Target, an archaeal peptidyl-tRNA hydrolase: MNSADDEIKFVVVVRKDLGMGVGKIAGQVGHACSTVVWENPDRVANWFKYGNQKKAILKVQSESELIEIIKKAQAYGIITTIIRDAGKTQIEPNTMTCCGFGPDYSTKLDRLTGHLKLL

Starting binder, a nanobody: EVQLVESGGGLVQPGGSLRLSCAASGRTFNIESMAWFRQAPGQEREFVAGIDLLFGNTLYADSVRGRFTNSRDNSKNTLYLQMNSLRAEDTAVYYCAATFILLSTEEQFRSNMRYWGQGTLVTVSS

The two are predicted to dock like this:
Amino acid sequence: MNSADDEIKFVVVVRKDLGMGVGKIAGQVGHACSTVVWENPDRVANWFKYGNQKKAILKVQSESELIEIIKKAQAYGIITTIIRDAGKTQIEPNTMTCCGFGPDYSTKLDRLTGHLKLL
Amino acid sequence: EVQLVESGGGLVQPGGSLRLSCAASGRTFNIESMAWFRQAPGQEREFVAGIDLLFGNTLYADSVRGRFTNSRDNSKNTLYLQMNSLRAEDTAVYYCAATFILLSTEEQFRSNMRYWGQGTLVTVSS
């Protein structure tokens, strides 16, 4: 197996520091998945066809930690889907709640997020 | 939905300047990347300039680097393209484009724009 056989996945990194309940987290992760599909259907075709929509859901404990990952993603050329809360909850409007990275090859995504813990 | 409306096109002499505007309306708080493209008669649409709206990083096609400046106002609802030192080969219809995805490379801008304006004509002629 070589890099051409590397699996494709989508990584969502959740801000655990916001104290969101499990249902809210699930909804925000769902929004990341639906947004990347809706906004870039050609990019996601291989994720569906060859990657079985594989997902990894990870966590960070601050906005600054998440922003540093986003900066690295841009340097690596990994597309990023930012999910912001609309302000209908106790969280301030336009708060970044989670971020999707990819879909992309797992080896490339692991360089970006392999140090993070699972949610 | 997002609507994009370009303005500011017109006739200008070589060496002149124009400033294009792109007004965004609708779900504008979701926009994470914007770009300018152009299409000359008989040519394919080409990337001109891109900007991410989180960090403000700008990216330019080689043909316009140093002459065009992509920028956005404080409200982030209007994207500008300042075009200086215009040449005849800059004649084209200029399109504004946007997406909800944060992009960083020229190839990503070329392949990931979701919302498009109707275009504004720029003619550079003596």
């Amino acid at each position: 197996m070589n890099s051409a056989d590397d699996e494709i996945k989508f990584v969502v990194v959740v801000r655990k520091d916001l104290g969101m309940g499990v249902g809210k987290i699930a909804g925000q992760v769902g929004h990341a998945c639906s947004t990347v599909v809706w906004e870039n259907p050609d990019r996601v075709a291989n994720w569906f066809k060859y990657g079985n929509q594989k997902k990894a859901i990870l966590k960070v404990q601050s906005e600054s930690e998440l922003i540093e990952i986003i900066k690295k993603a841009q340097a690596y050329g990994i597309i990023t889907t930012i999910i912001r809360d609309a302000g209908k909850t106790q969280i301030e409007p336009n708060t970044m709640t989670c971020c999707g990275f990819g879909p992309d090859y797992s080896t490339k995504l692991d360089r970006l997020t392999g140090h993070l813990k699972l949610l | 939905e997002v609507q994009l409306v370009e303005s500011g096109g017109g006739l200008v002499q070589p060496g002149g300047s124009l400033r294009l505007s792109c007004a965004a309306s609708g779900r504008t708080f979701n926009i994470e990347s914007m770009a300018w493209f152009r299409q000359a008669p008989g040519q394919e649409r080409e990337f001109v300039a891109g900007i991410d709206l989180l960090f403000g990083n700008t990216l330019y096609a080689d043909s316009v680097r140093g002459r065009f400046t992509n920028s956005r106002d404080n409200s982030k609802n209007t994207l500008y393209l300042q075009m200086n030192s215009l040449r005849a080969e800059d004649t084209a219809v200029y399109y504004c484009a946007a997406t909800f995805i944060l992009l960083s490379t020229e190839e990503q801008f070329r392949s990931n724009m979701r919302y498009w304006g109707q275009g504004t004509l720029v003619t550079v002629s003596s």

The site spanned a target helix carrying W38 and E39, the neighbouring N40 and R43, a helix running through I67, I70, K71 and Q74, and a loop and strand from G77 to R84. The nanobody's CDR1 met the strand, CDR2 lay against the I67 to Q74 helix, and CDR3 reached across from Q74 to E39. Numbering is sequential along each chain and follows no antibody scheme. Every structure and binding effect here was computed, so each is a plausible estimate and none is a measurement.

The first variant, E32Y+D52T+F55S, was predicted to bind far worse than the starting design. Binder E32 had formed a salt bridge with target R84, F55 had packed against target I67, I70, K71 and Q74, and D52 had only grazed Q74. No reliable pose emerged for the variant. Losing the charge pair or the large hydrophobic ring could have been costly, but the edits could not be judged separately.

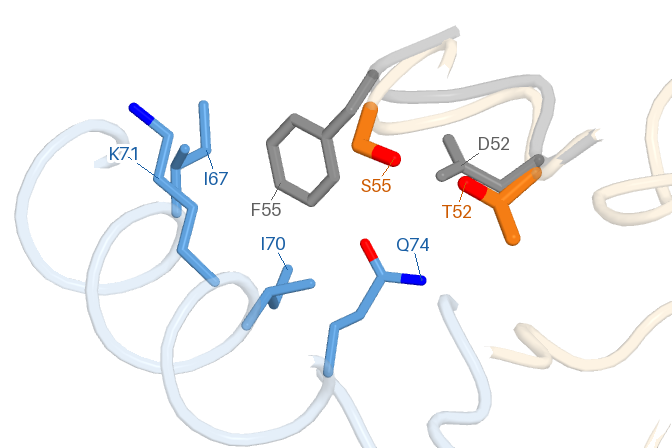
F55S and D52T laid onto the earlier pose near target I67, I70, K71 and Q74, with old side chains gray, new ones orange and target residues blue. Each close-up shows one of several predicted models, with close polar atoms joined by dashes; the text counts only contacts that most of the models share.

D52W+L54T+F100E also bound far worse in the prediction. Binder L54 had rested on target I70, while F100 had packed on target E39 and hydrogen-bonded to it through its backbone. The model could not place this variant with confidence. Possible causes included a bulky tryptophan in CDR2, less hydrophobic cover for I70, and repulsion between the new glutamate and E39.

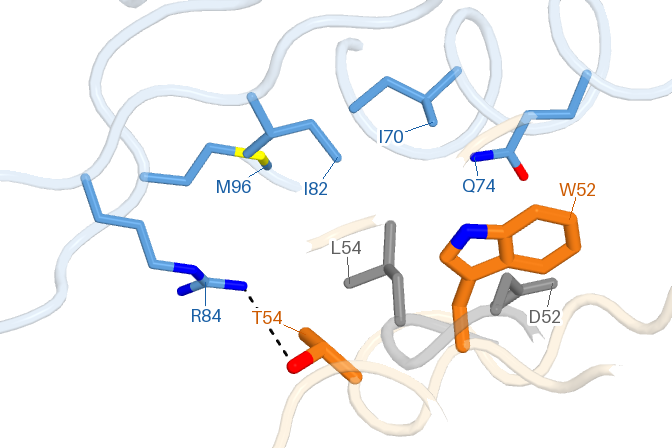
L54T and D52W with target I70, Q74, I82, R84 and M96.

F55W alone was predicted to make binding far worse. The phenylalanine had fitted against the helix around target I70 and K71, whereas tryptophan gave no dependable pose. Since both are aromatic, this patch probably selects for size and shape, and the larger indole may not have fitted.

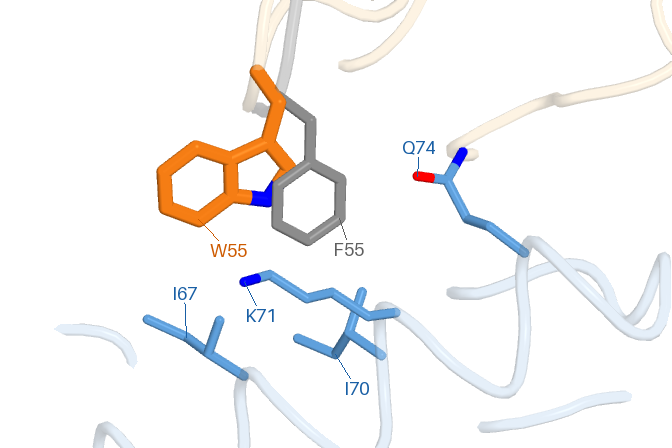
F55W laid onto the earlier pose beside target I67, I70, K71 and Q74.

With S104A, in CDR3, predicted binding was better. The serine had packed on target Q74 and hydrogen-bonded to its backbone. Alanine gave up that bond but packed on both Q74 and G77. A target glycine leaves room for a close approach, and a methyl group may have filled it without the cost of stripping water from a hydroxyl. This variant became the current lead.

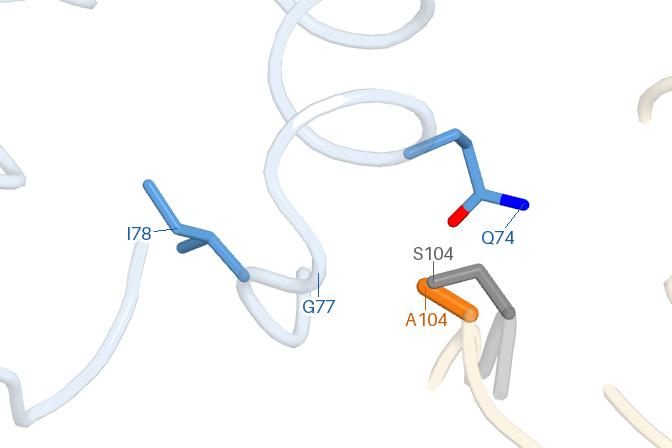
S104A beside target Q74, G77 and I78.

Adding I101T+N112G gave a design predicted to bind better again. Binder I101 had packed on target V36, E39 and I79. Threonine kept the I79 contact and hydrogen-bonded to target N40, the former partner of binder N112, while the new glycine merely brushed target R43.

Contacts also shifted elsewhere. Binder Q108 and S111 engaged R43, and R114 gained a salt bridge with E39, while T99 and F100 lost hydrogen bonds to E39 and F29 drew away from target R84. Glycine may have let CDR3 settle differently, though neither edit was tried alone. Both were carried forward.

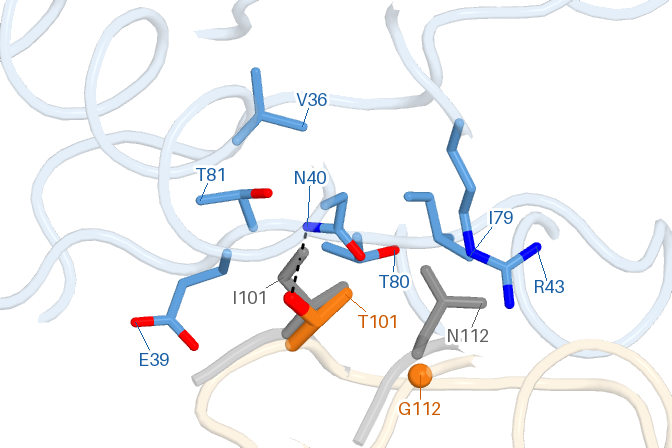
I101T and N112G among target V36, E39, N40, R43, I79, T80 and T81.

F29S, in CDR1, was predicted to bind worse than the current lead. Both phenylalanine and serine made only marginal contact with target R84 and N94, and binder L103 even gained packing on target I79. The contacts did not explain the decline.

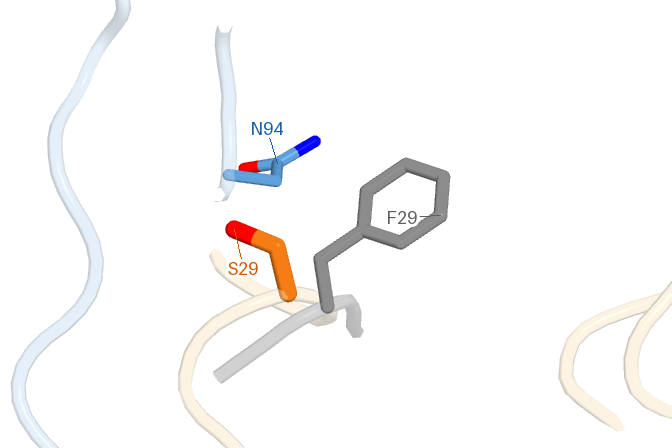
F29S near target N94.

For Q108A, the model predicted far worse binding. The binder's glutamine had packed on target R43 and I79 and hydrogen-bonded to the backbone of G77, with its own backbone bonded to R43. Alanine scarcely reached R43, and binder S111 lost its bond to that residue too. T99 regained a bond to target E39, evidently too little to compensate. The long, polar side chain seemed to tie this part of CDR3 to the target loop.

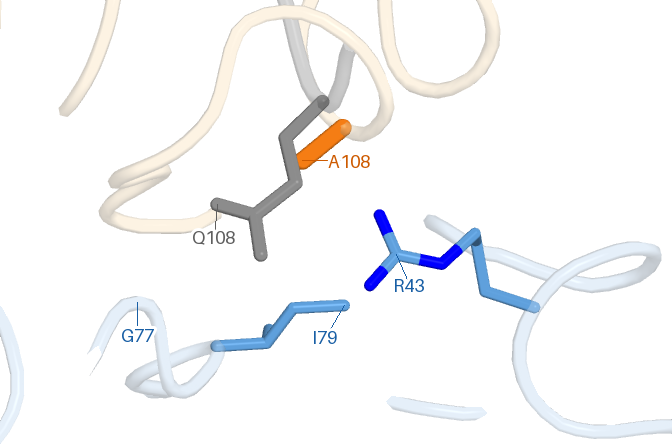
Q108A with target R43, G77 and I79.

R114Q was likewise predicted to bind far worse. The arginine had hydrogen-bonded to the backbone of target W38, packed on E39 and formed a salt bridge with it. With glutamine, no convincing complex was found. Glutamine can donate hydrogen bonds but is shorter and uncharged, so arginine's reach, its charge or both probably mattered at this helix end.

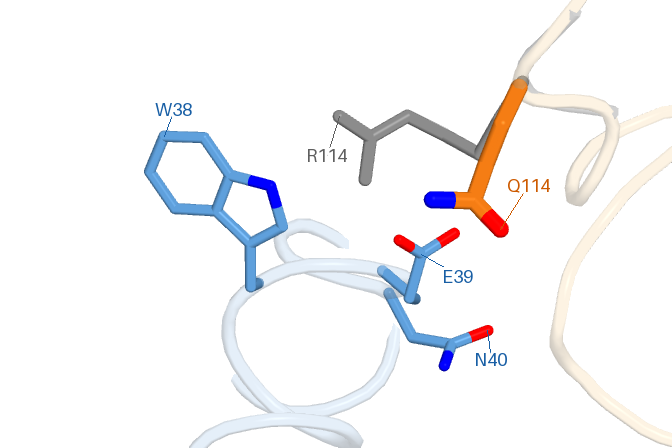
R114Q laid onto the earlier pose beside target W38, E39 and N40.

Combining F29L+F55L+A104V led to far worse predicted binding. Binder L55 still touched target K71 and Q74 but missed I67 and I70. V104 kept Q74 and lost G77, and neighbouring L103 lost its backbone bond to Q74. New contacts, including L29 on target N94 and binder N57 with Q74, did not make up the difference. Leucine may have covered too little of the helix, or branched valine may have crowded the loop.

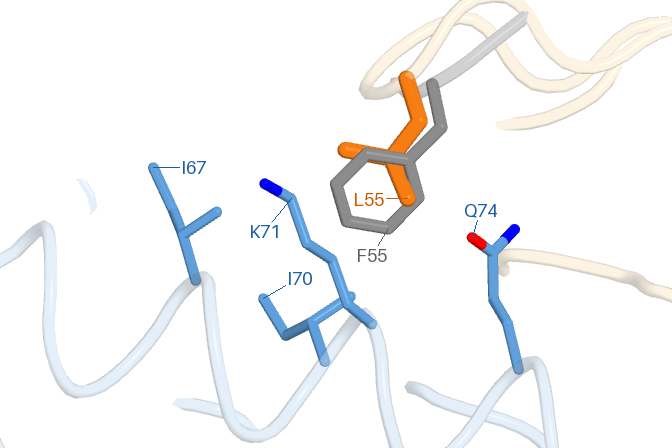
F55L against target I67, I70, K71 and Q74.

F29S+E32Q+T99I was predicted to bind better than the current lead. Binder Q32 traded the salt bridge with target R84 for a hydrogen bond to the backbone of I82, on which it still packed. I99 packed on target E39, which threonine had hardly touched, and S29 stayed at the fringe.

Binder L54 also gained packing on I82, T101 reached target T81, and F100 recovered its backbone bond to E39, although R114 lost its salt bridge. Because F29S had been unfavourable alone, the gain probably came from E32Q, T99I or the combination. It also showed that the design could do without the R84 and E39 salt bridges. All three edits passed into the new lead.

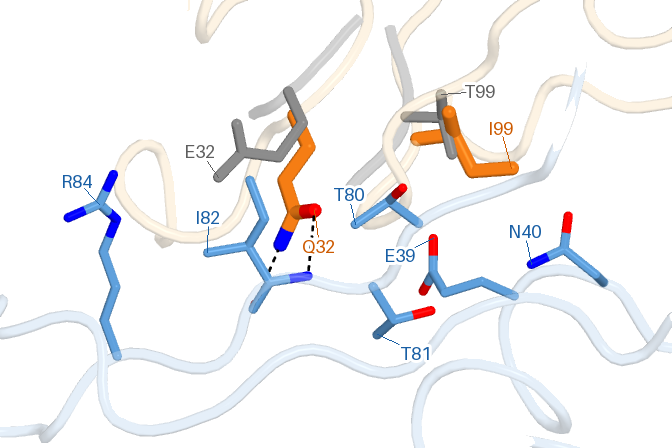
E32Q and T99I with target E39, N40, T80, T81, I82 and R84.

Predicted binding was worse with S29F+F55Y+E107D. The restored F29 packed on target R84 and N94, and binder position 107 had no stable contact with either side chain. Y55 hydrogen-bonded to the target backbone at I67 and K71 but no longer packed on I67, while binder L54 lost target I70 and I82. The added hydroxyl may have shifted CDR2 off its hydrophobic seat, though that edit was not isolated.

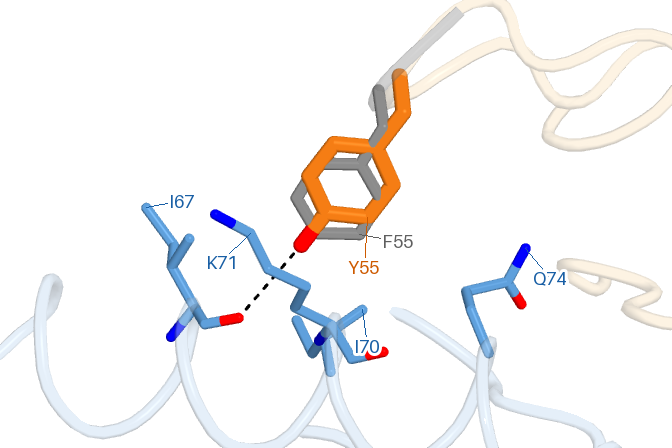
F55Y beside target I67, I70, K71 and Q74.

L103I left predicted binding about the same, and the current lead stayed. Both residues packed on target I79 and bonded to Q74 through the binder's backbone. A main-chain bond can survive a side-chain swap, and either isomer apparently gave I79 a suitable partner.

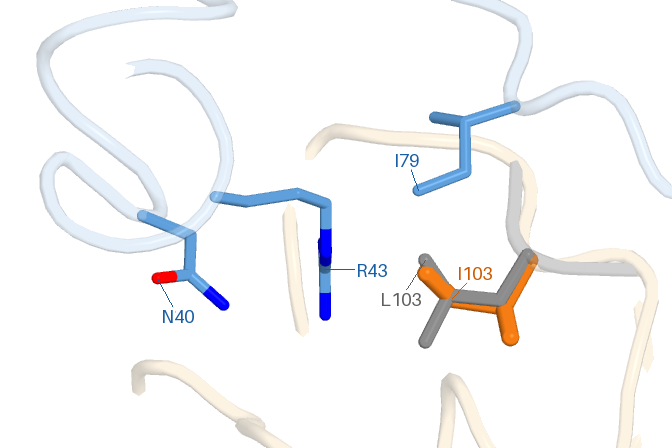
L103I near target N40, R43 and I79.

F100R+A104S also made little difference to predicted binding and was not kept. Binder R100 preserved the packing and backbone bond with target E39 and added a salt bridge. S104 regained its bond to the backbone of target Q74 but lost G77. Elsewhere, binder L103 lost its bond to Q74 and N30 gained one to the backbone of target I82. Since alanine had earlier beaten serine at 104, a gain from arginine might have been cancelled, or both effects might have been small.

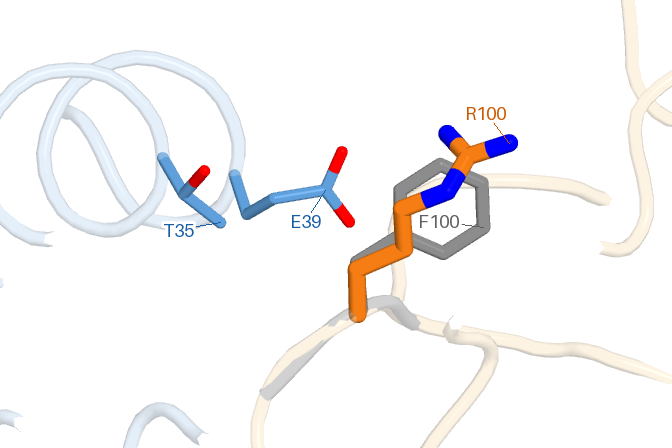
F100R with target T35 and E39.

The reversion T101I was predicted to bind about as well as the current lead, which retained threonine. Isoleucine lost the hydrogen bond to target N40, kept I79 and T81, and added packing on E39. Either branched side chain seemed to suit this partly polar spot. This hinted that N112G had contributed to the earlier gain, although the surrounding sequence had since changed.

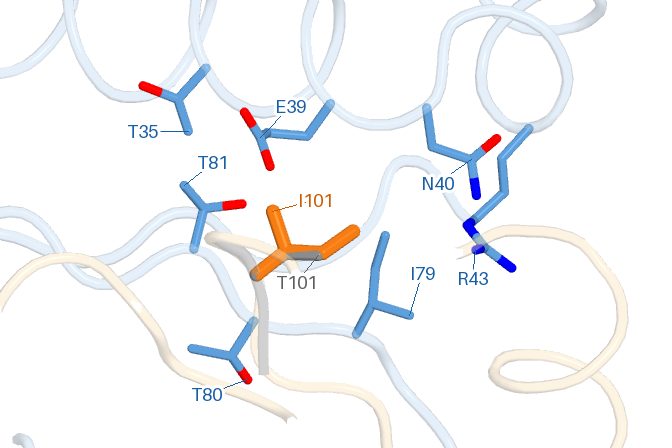
T101I among target T35, E39, N40, R43, I79, T80 and T81.

The prediction for S29N+T101Y+L102W was far worse binding. Binder S29 had been peripheral, but T101 had sat against target N40, I79 and T81. L102 had packed on target Q74 and T80 and formed a main-chain hydrogen bond with T80. The variant had no trustworthy pose, plausibly because large rings could not fit where CDR3 ran so close to the target strand.

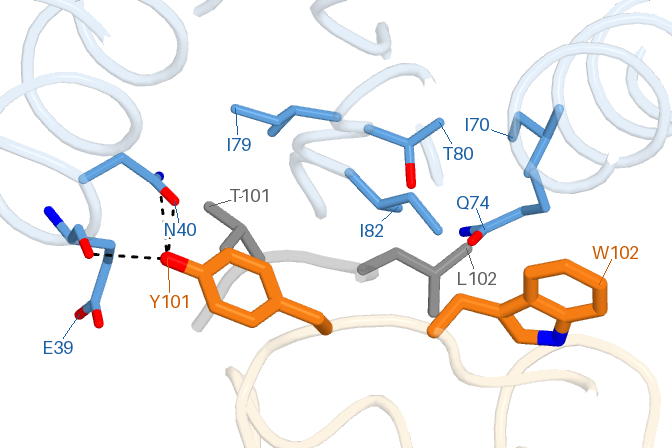
T101Y and L102W with target E39, N40, I70, Q74, I79, T80 and I82.

I99R+E107W was predicted to bind far worse too. Binder I99 had packed on target E39, but arginine hydrogen-bonded to N40 instead, without pairing with the acid. W107 made a new contact with target R43, while binder Y115 lost its packing on E39. Thinner packing around E39 was a plausible cause, though the tryptophan could have contributed.

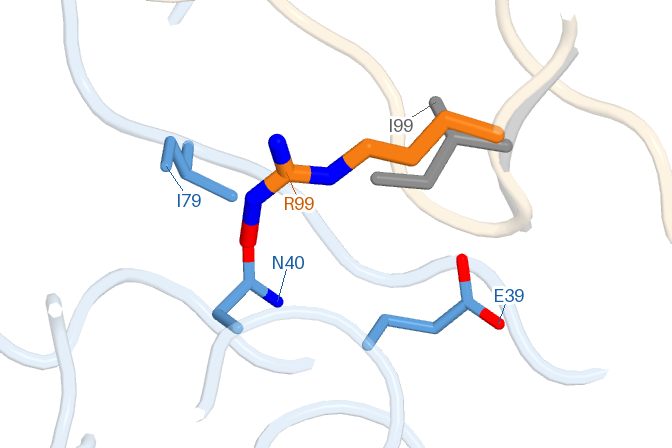
I99R near target E39, N40 and I79.

The best design overall carried F29S+E32Q+T99I+I101T+S104A+N112G. It had a confidently modelled interface and was predicted to bind far better than the start.

Final binder: EVQLVESGGGLVQPGGSLRLSCAASGRTSNIQSMAWFRQAPGQEREFVAGIDLLFGNTLYADSVRGRFTNSRDNSKNTLYLQMNSLRAEDTAVYYCAAIFTLLATEEQFRSGMRYWGQGTLVTVSS

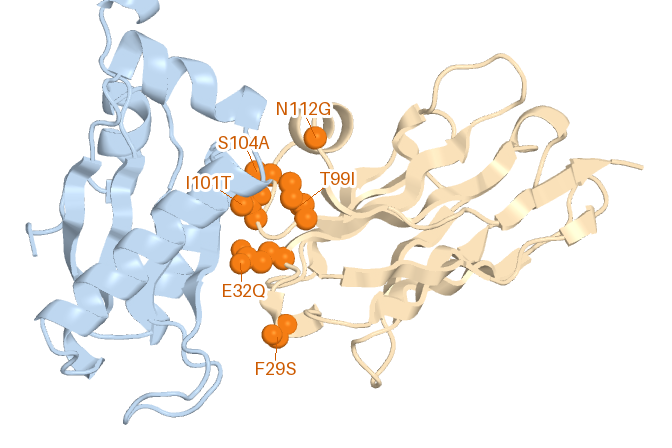
The whole final complex, with the target pale blue, the binder pale orange and side chains that differ from the start as orange spheres.

For this target, the predictions favor phenylalanine at binder 55 against the I67 to Q74 helix, supported by L54 on target I70 and I82. In CDR3, they favor arginine at 114 by target W38 and E39, glutamine at 108 by G77 and I79, and a small alanine at 104. Binder L102 and L103 supplied packing and backbone bonds along target Q74, I79 and T80, with isoleucine equally acceptable at 103 and either threonine or isoleucine at 101. Binder I99, F100 and Y115 packed around target E39, while Q32 bonded to the backbone of target I82. Q32, I99 and G112 were favored only as parts of combinations.

The predictions argue against tryptophan at 55 and against shortening Q108 or R114. Less directly, they discourage other replacements of F55, large aromatics at 101 and 102, and arginine at 99. Close fit appeared to count for more than added hydrogen bonds or salt bridges.